Student: The MRG domain of Eaf3, a chromatin modification-related protein from Emericella nidulans, presents a site where nonpolar side chains lie among lysines, arginines and exposed backbone. How can a binder cover the greasy parts while satisfying the polar ones?

The target sequence: TRPSVRIVMPDNLKSLLVDDWENVTKNQQVVALPAKSSVNQILDDYLKEERPKRTGSSEVDVLEEVVMGIRDYFDKSLDKILLYRFEREQYRVLRKRWESETADKGPLDVYGAEHLTRLFATMPELIAQTNMDLQSTNRLREELSKFTIWLSKNSNHYFATRYVTASNEYIEKSR

The starting 89-residue minibinder: RPFKSNREALNYAKEYVKEVIKEFKENGDTEEDLLLDLLLFVSIIFWYLEDDGDDEKLEEFKEFLSGEEGYGFDKLFLRFFLNFIFKVN

The predicted pose of the binder on its target:
């Protein structure tokens, strides 16, 4: 057996993640986008709260590097691994808007907590397949767990309370 | 609270995966379609079981995915993540 890379997953995030899956894949619902709090806003709030609690420049540097890594991976992963098939039409419309408009919006400014949490579900396997040394892996795991614990504590603020039921037109286009 | 126990979660996950595979075969979808239909769900179940430290049920799920009922999804999943990692890095 190989050692597992474990990130703390608080119980309410477990429930939110499975409810999210059910809403999208079984109940033909999607979250309203743009999110009330974008991924960038959530991560900025986390940094604002956590940076003063770190006592050394090395600790602040690690915190900022991990958050920057989350932004980068989310931006690169969204359309590859973080969407259910039913959400592809929603993404297609949004991407067309980004590419044709003067606004420099992308996934980080449109998507929110639900899709961010899905990223964390994929991270243990992703990290296990990388060539990171044990010290770096443990440090990353610790910082990611601090974030999921914080997100769990603040979940009422960031997660949508209701999803939008897709129209018949949307359902036909998603086939 | 979607599940009362890790056993219930695992049993549900196996049935869901079998359902998706049945539809994949009936529809003539590609292996890429199957991957995209299951990748995030499988990741969620792994994370769910792994966080609790339930290595026995996590291994049971991996064995299920590697067998006929799981379409050898463990190999498809690994192939995808290796390709994704190389493209990103």
């Amino acid at each position: 057996t190989r050692p597992s890379v474990r990130i703390v997953m608080p119980d309410n995030l477990k429930s939110l993640l499975v409810d999210d899956w059910e809403n999208v894949t079984k109940n033909q619902q999607v979250v309203a986008l743009p999110a009330k709090s974008s991924v960038n806003q959530i991560l900025d709030d986390y940094l604002k709260e956590e940076r003063p609690k770190r006592t050394g420049s090395s600790e602040v540097d690690v915190l900022e590097e991990v958050v920057m890594g989350i932004r980068d991976y989310f931006d690169k992963s969204l359309d590859k691994i973080l969407l259910y098939r039913f959400e592809r039409e929603q993404y297609r419309v949004l991407r067309k808007r980004w590419e044709s408009e003067t606004a420099d919006k992308g996934p980080l400014d449109v998507y929110g907590a639900e899709h961010l949490t899905r990223l964390f579900a994929t991270m243990p396997e992703l990290i296990a397949q990388t060539n990171m040394d044990l010290q770096s892996t443990n440090r990353l795991r610790e910082e990611l767990s601090k974030f999921t614990i914080w997100l769990s504590k603040n979940s009422n603020h960031y997660f949508a309370t209701r999803y939008v039921t897709a129209s018949n037109e949307y359902i036909e286009k998603s086939r | 609270r979607p599940f009362k126990s890790n056993r219930e979660a695992l049993n549900y996950a196996k049935e869901y995966v079998k359902e998706v595979i049945k539809e994949f075969k009936e529809n003539g979808d590609t292996e890429e379609d199957l991957l995209l239909d299951l990748l995030l769900f499988v990741s969620i179940i792994f994370w769910y079981l792994e966080d609790d430290g339930d290595d026995e049920k996590l291994e049971e799920f991996k064995e299920f995915l590697s067998g006929e009922e799981g379409y050898g999804f463990d190999k498809l999943f690994l192939r995808f993540f290796l390709n994704f990692i190389f493209k990103v890095n």

Tutor: We can compare each step's replacements with the parent, the best design so far. Every structure, and every gain, loss or tie, is a computed estimate rather than a measurement.

Student: What does D33Q+Y48W do?

Tutor: It is predicted to be neutral, so the start remains the parent. On the binder's second helix, Gln33 leans against target Arg85, which aspartate only grazed. Trp48 keeps tyrosine's contact with target Lys14 and reaches Val18, but the binder's N-terminal loop loses contacts.

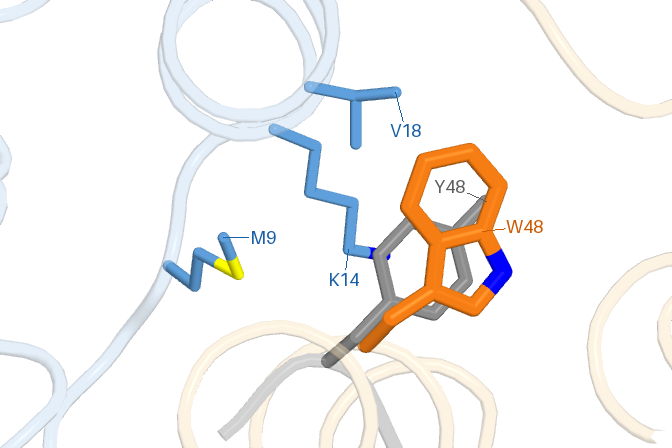
Y48W near target Met9, Lys14 and Val18, with the old side chain gray, the new one orange and target residues blue. The close-ups each come from a single predicted structure, whose polar contacts are dashed; only those that persist from model to model count as bonds in the text.

Student: And D33Q+L40V+Y48W?

Tutor: Predicted binding is about the same, and the parent stays. Val40, also on the second helix, meets target Leu82, Tyr84 and Arg118 as leucine did, suggesting that a shorter aliphatic group can serve there.

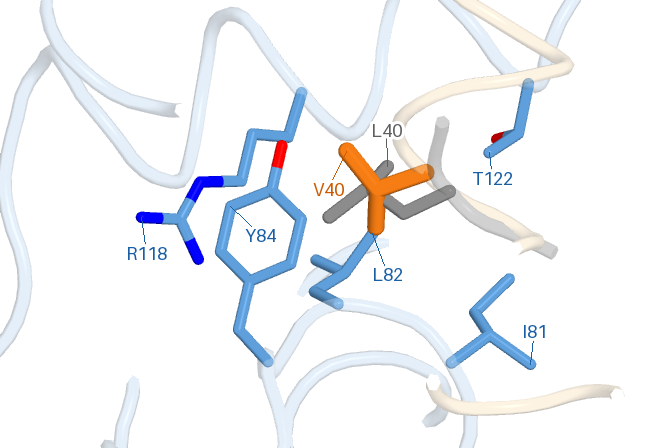
L40V beside target Leu82, Tyr84 and Arg118.

Student: What about L40V+F77Y+F81M?

Tutor: Predicted binding is probably weaker, so this step is dropped. Val40 loses target Leu82 here. On the binder's fourth helix, Tyr77 keeps phenylalanine's contact with target Glu125, while Met81 retains target Leu126 and adds Ile81. These shifts give no clear explanation.

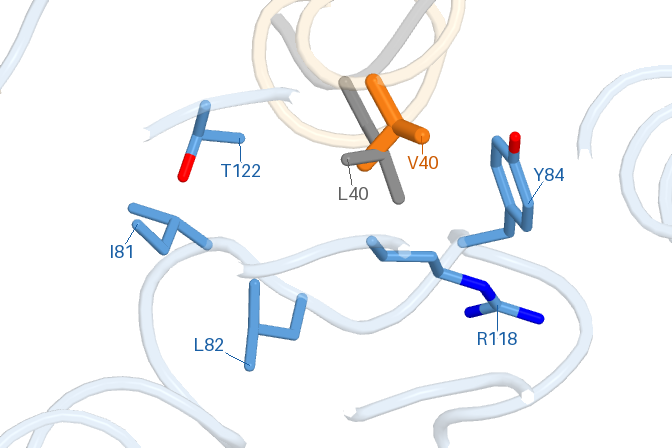
L40V with target Ile81, Leu82, Tyr84 and Arg118.

Student: How does D33Q+L40V+L82K fare?

Tutor: It scores level with the parent and is not kept. Val40 preserves leucine's contacts, and Gln33 hardly reaches the target. Binder Leu82 only brushed target Gln129, and lysine finds no lasting partner, so little seems at stake.

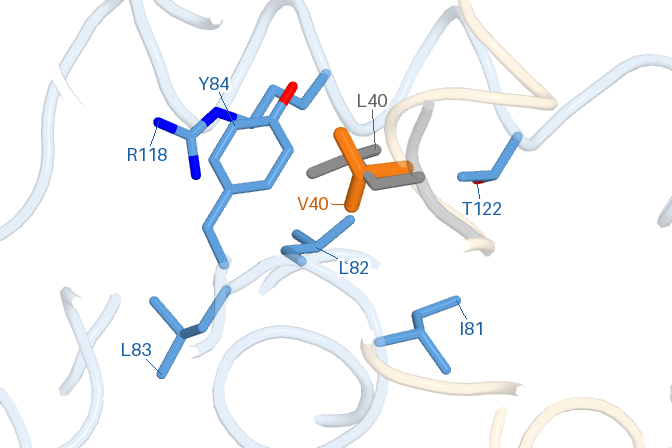
L40V amid target Leu82, Leu83, Tyr84 and Arg118.

Student: What happens with I44M+W47L+N89W?

Tutor: It is predicted to weaken binding and is discarded. Binder Trp47 hydrogen-bonds to the backbone of target Ile7 and nestles among Met9, Leu17, Phe120, Ala121, Pro124 and Thr148. Leucine, smaller and lacking the ring NH, keeps only Met9 and Ala121. Met44 trades target Leu17 for Val18 and Trp21, terminal Trp89 makes no stable contact, and the binder shifts. Losing the indole is a plausible cause, though not an isolated one.

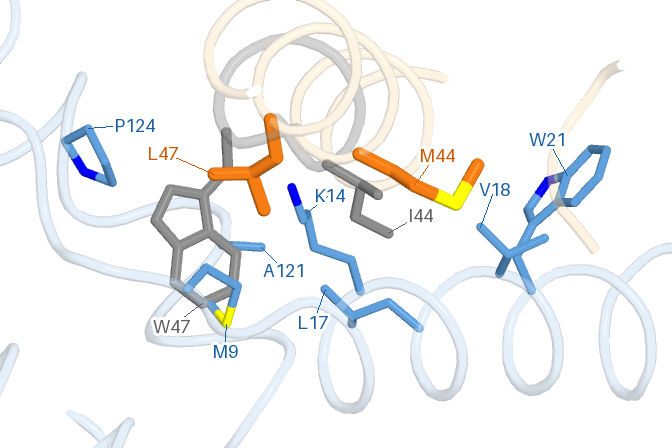
W47L+I44M near target Met9, Leu17, Trp21 and Ala121.

Student: And D33Q+I44T+D51S?

Tutor: Predicted binding is far stronger, making this the parent. Gln33 rests against target Arg85, and Thr44 retains isoleucine's contact with target Leu17. Ser51 gives up aspartate's salt bridge to target Lys14 but still hydrogen-bonds to the Met9 backbone. A small, uncharged group may be cheaper to bury there, although any of the three replacements could be responsible.

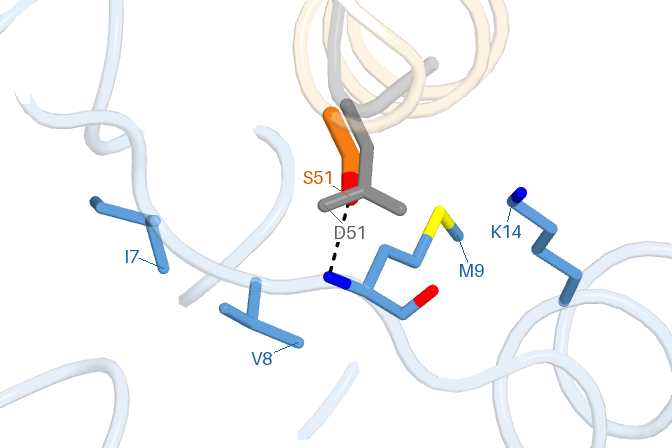
D51S beside target Val8, Met9 and Lys14.

Student: What does L40V+Y48W do on this parent?

Tutor: The pair is predicted to be neutral and is left behind. Val40 loses target Ile81 but holds Leu82, Tyr84 and Arg118. Trp48 lies along target Lys14, as tyrosine did.

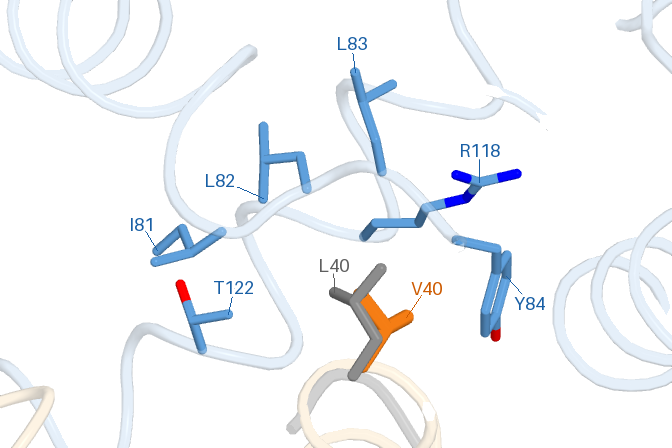
L40V among target Ile81, Leu82, Tyr84 and Arg118.

Student: How about L40W+F81H+F84L?

Tutor: It scores far below the parent, which stays. Trp40 adds target Ala121, Thr122 and a hydrogen bond to the Ile81 backbone, yet binder neighbors Leu39 and Ser43 lose contacts. His81 keeps target Thr122 and Glu125, while Leu84 exchanges target Ser77 and Lys80 for Ile81. Crowding at binder position 40 or poorer nonpolar coverage by the fourth helix may outweigh the additions.

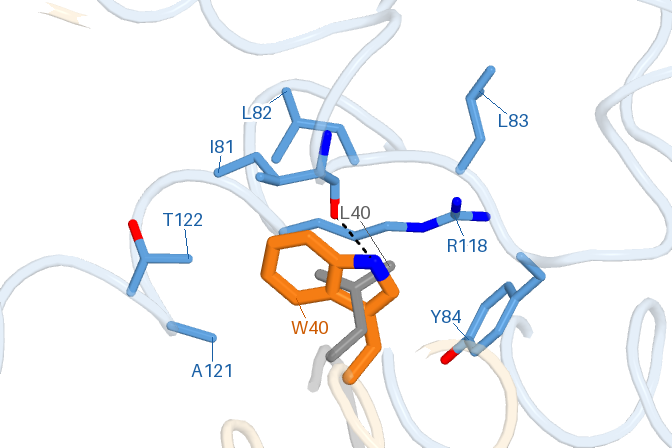
L40W with target Ile81, Tyr84, Ala121 and Thr122.

Student: And L40V+Y48W+F81M?

Tutor: Predicted binding is essentially unchanged, so nothing carries forward. Val40 again loses target Ile81, and Trp48 stays against target Lys14. Met81 contacts target Leu126 in place of phenylalanine's Thr122 and Glu125.

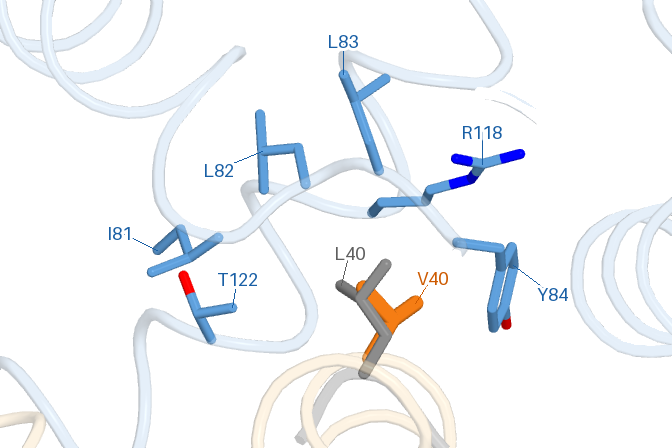
L40V near target Ile81, Tyr84 and Arg118.

Student: What comes of L36E+Y48W?

Tutor: It scores slightly above the parent and replaces it. Binder Leu36 scarcely reached target Lys80, whereas glutamate lies against Arg85 and forms a salt bridge with Arg88. Trp48 keeps target Lys14. Since earlier steps containing Y48W are neutral, the charge pairing is the likelier contributor, though it is not tested alone.

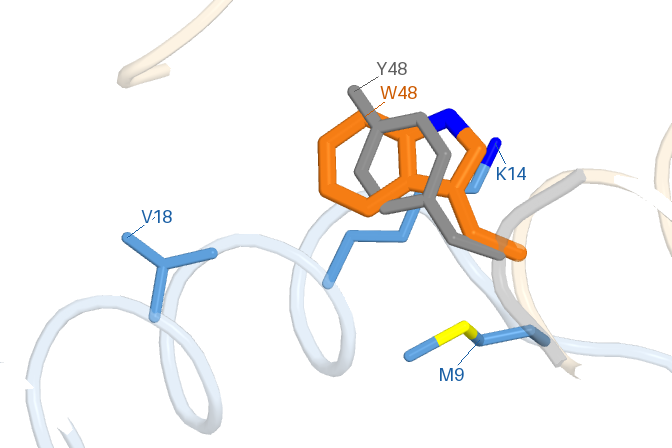
Y48W beside target Met9, Lys14 and Val18.

Student: What about Y16Q+F77Y+F81M?

Tutor: This step is predicted to strengthen binding and becomes the parent. On the binder's first helix, Tyr16 rested against target Trp21 and Lys26; glutamine hydrogen-bonds to both and still touches Trp21. Tyr77 largely withdraws from target Glu125, and Met81 from target Thr122 and Glu125. The amide's bonds may help, but the three effects cannot be separated.

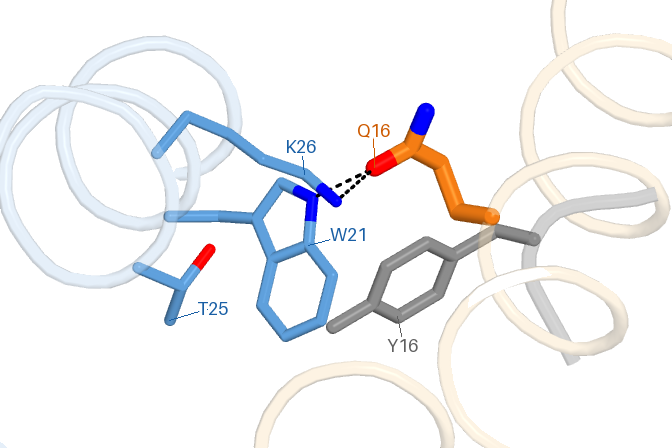
Y16Q near target Trp21, Thr25 and Lys26.

Student: And Y12V+G53W+L82S?

Tutor: It is predicted to be neutral, so the parent stands. Val12 loses tyrosine's contact with target Val18 and hydrogen bond to Glu22. Trp53, in a binder loop, reaches target Ser4 and Arg6, where glycine offered little. Ser82 replaces leucine's packing against target Gln129 with a hydrogen bond. Gains and losses may cancel.

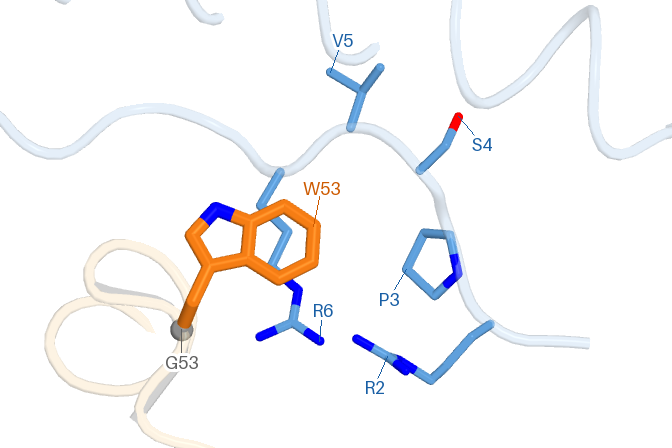
G53W alongside target Arg2, Ser4 and Arg6.

Student: How does Q16M+V20Q compare?

Tutor: It scores about the same and is not adopted. Met16 touches target Trp21 without glutamine's hydrogen bonds. One turn along, Gln20 keeps valine's contact with Trp21 and bonds to target Lys26, perhaps taking over the polar role.

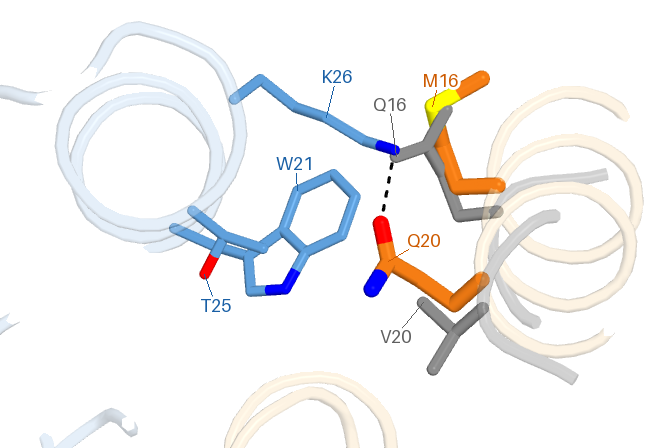
Q16M+V20Q with target Trp21, Thr25 and Lys26.

Student: What does W47I+F84I do?

Tutor: It is predicted to be deleterious and is dropped. Ile47 touches target Met9, Ala121 and Pro124, but loses the Ile7 backbone bond and contacts including Leu17 and Phe120. Ile84 loses target Tyr73 and Ser77. Both steps removing binder Trp47 score lower, suggesting that its indole matters, though each includes other replacements.

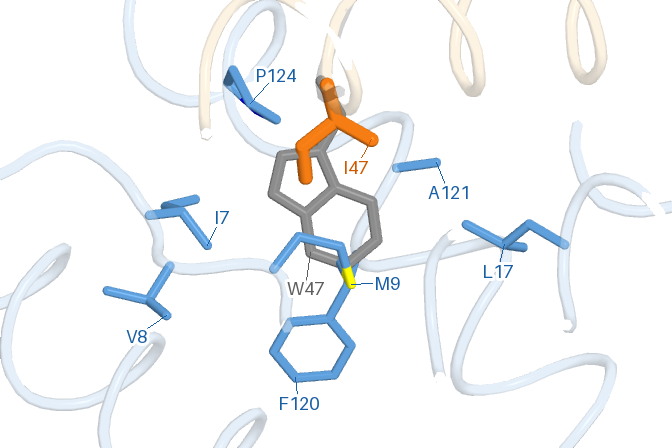
W47I among target Ile7, Met9, Phe120 and Ala121.

Student: And D29W+E50Q+L78K?

Tutor: Predicted binding holds steady, with no change of parent. Trp29, in a loop, touches target Arg85 but forfeits aspartate's salt bridge. Lys78 forms one with target Glu125, which leucine merely skimmed. Gln50 keeps the hydrogen bond to target Arg6, which uses the binder's backbone and so need not depend on glutamate.

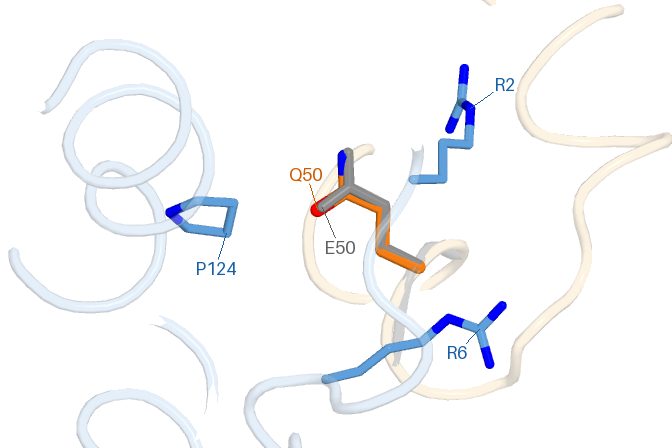
E50Q near target Arg2, Arg6 and Pro124.

Student: What about E50W+D52Q?

Tutor: The pair is predicted to be neutral and is not retained. Trp50 keeps that backbone bond and spreads over target Arg6, Ile7, Pro124 and Arg141. However, Gln52 loses aspartate's salt bridge to target Lys14, and binder Ser51 loses its bond to target Met9, possibly offsetting the extra coverage.

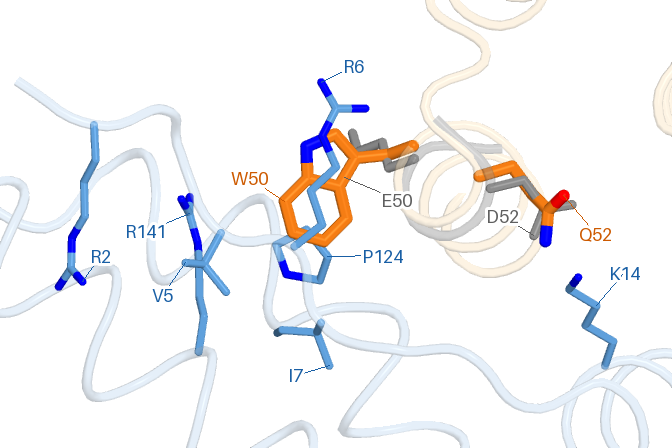
E50W+D52Q beside target Arg6, Lys14, Pro124 and Arg141.

Student: Which design ranks highest overall?

Tutor: The one carrying Y16Q+D33Q+L36E+I44T+Y48W+D51S+F77Y+F81M. Its predicted binding is far stronger than the start's, and its interface is modelled with confidence.

Its sequence: RPFKSNREALNYAKEQVKEVIKEFKENGDTEEQLLEDLLLFVSTIFWWLESDGDDEKLEEFKEFLSGEEGYGFDKLYLRFMLNFIFKVN

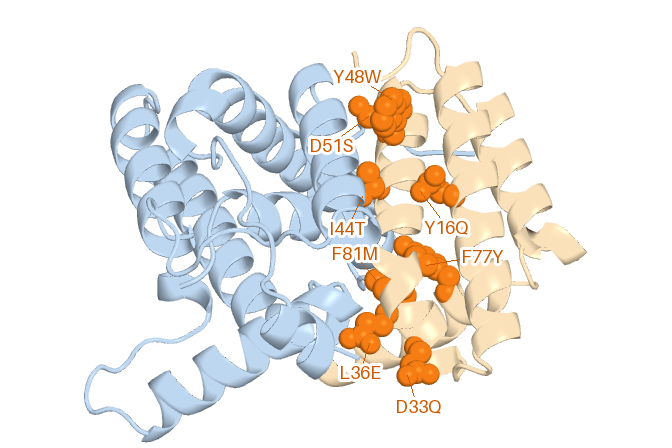
The final complex, with the target pale blue, the binder pale orange and side chains that differ from the start as orange spheres.

Student: So what does this target want from a binder?

Tutor: The predictions favor a second helix anchored by tryptophan at 47, covering target Met9, Leu17 and Phe120 while bonding to the Ile7 backbone. Small hydroxyl-bearing residues at binder positions 44 and 51 are favored as a set with Gln33. Position 40 suits leucine and usually tolerates valine.

Around that core, the top design sets acidic residues at 29, 36 and 37 against target Arg85 and Arg88. It offers glutamine at 16 to target Trp21 and Lys26, and phenylalanine at 84 to target Tyr73 and Ile81.

The predictions argue against aliphatic replacements at binder position 47, and against combining a bulky residue at 40 with smaller ones at 81 and 84. Extra contact alone, such as tryptophan at 50 or 53 provides, is no reason to expect stronger binding.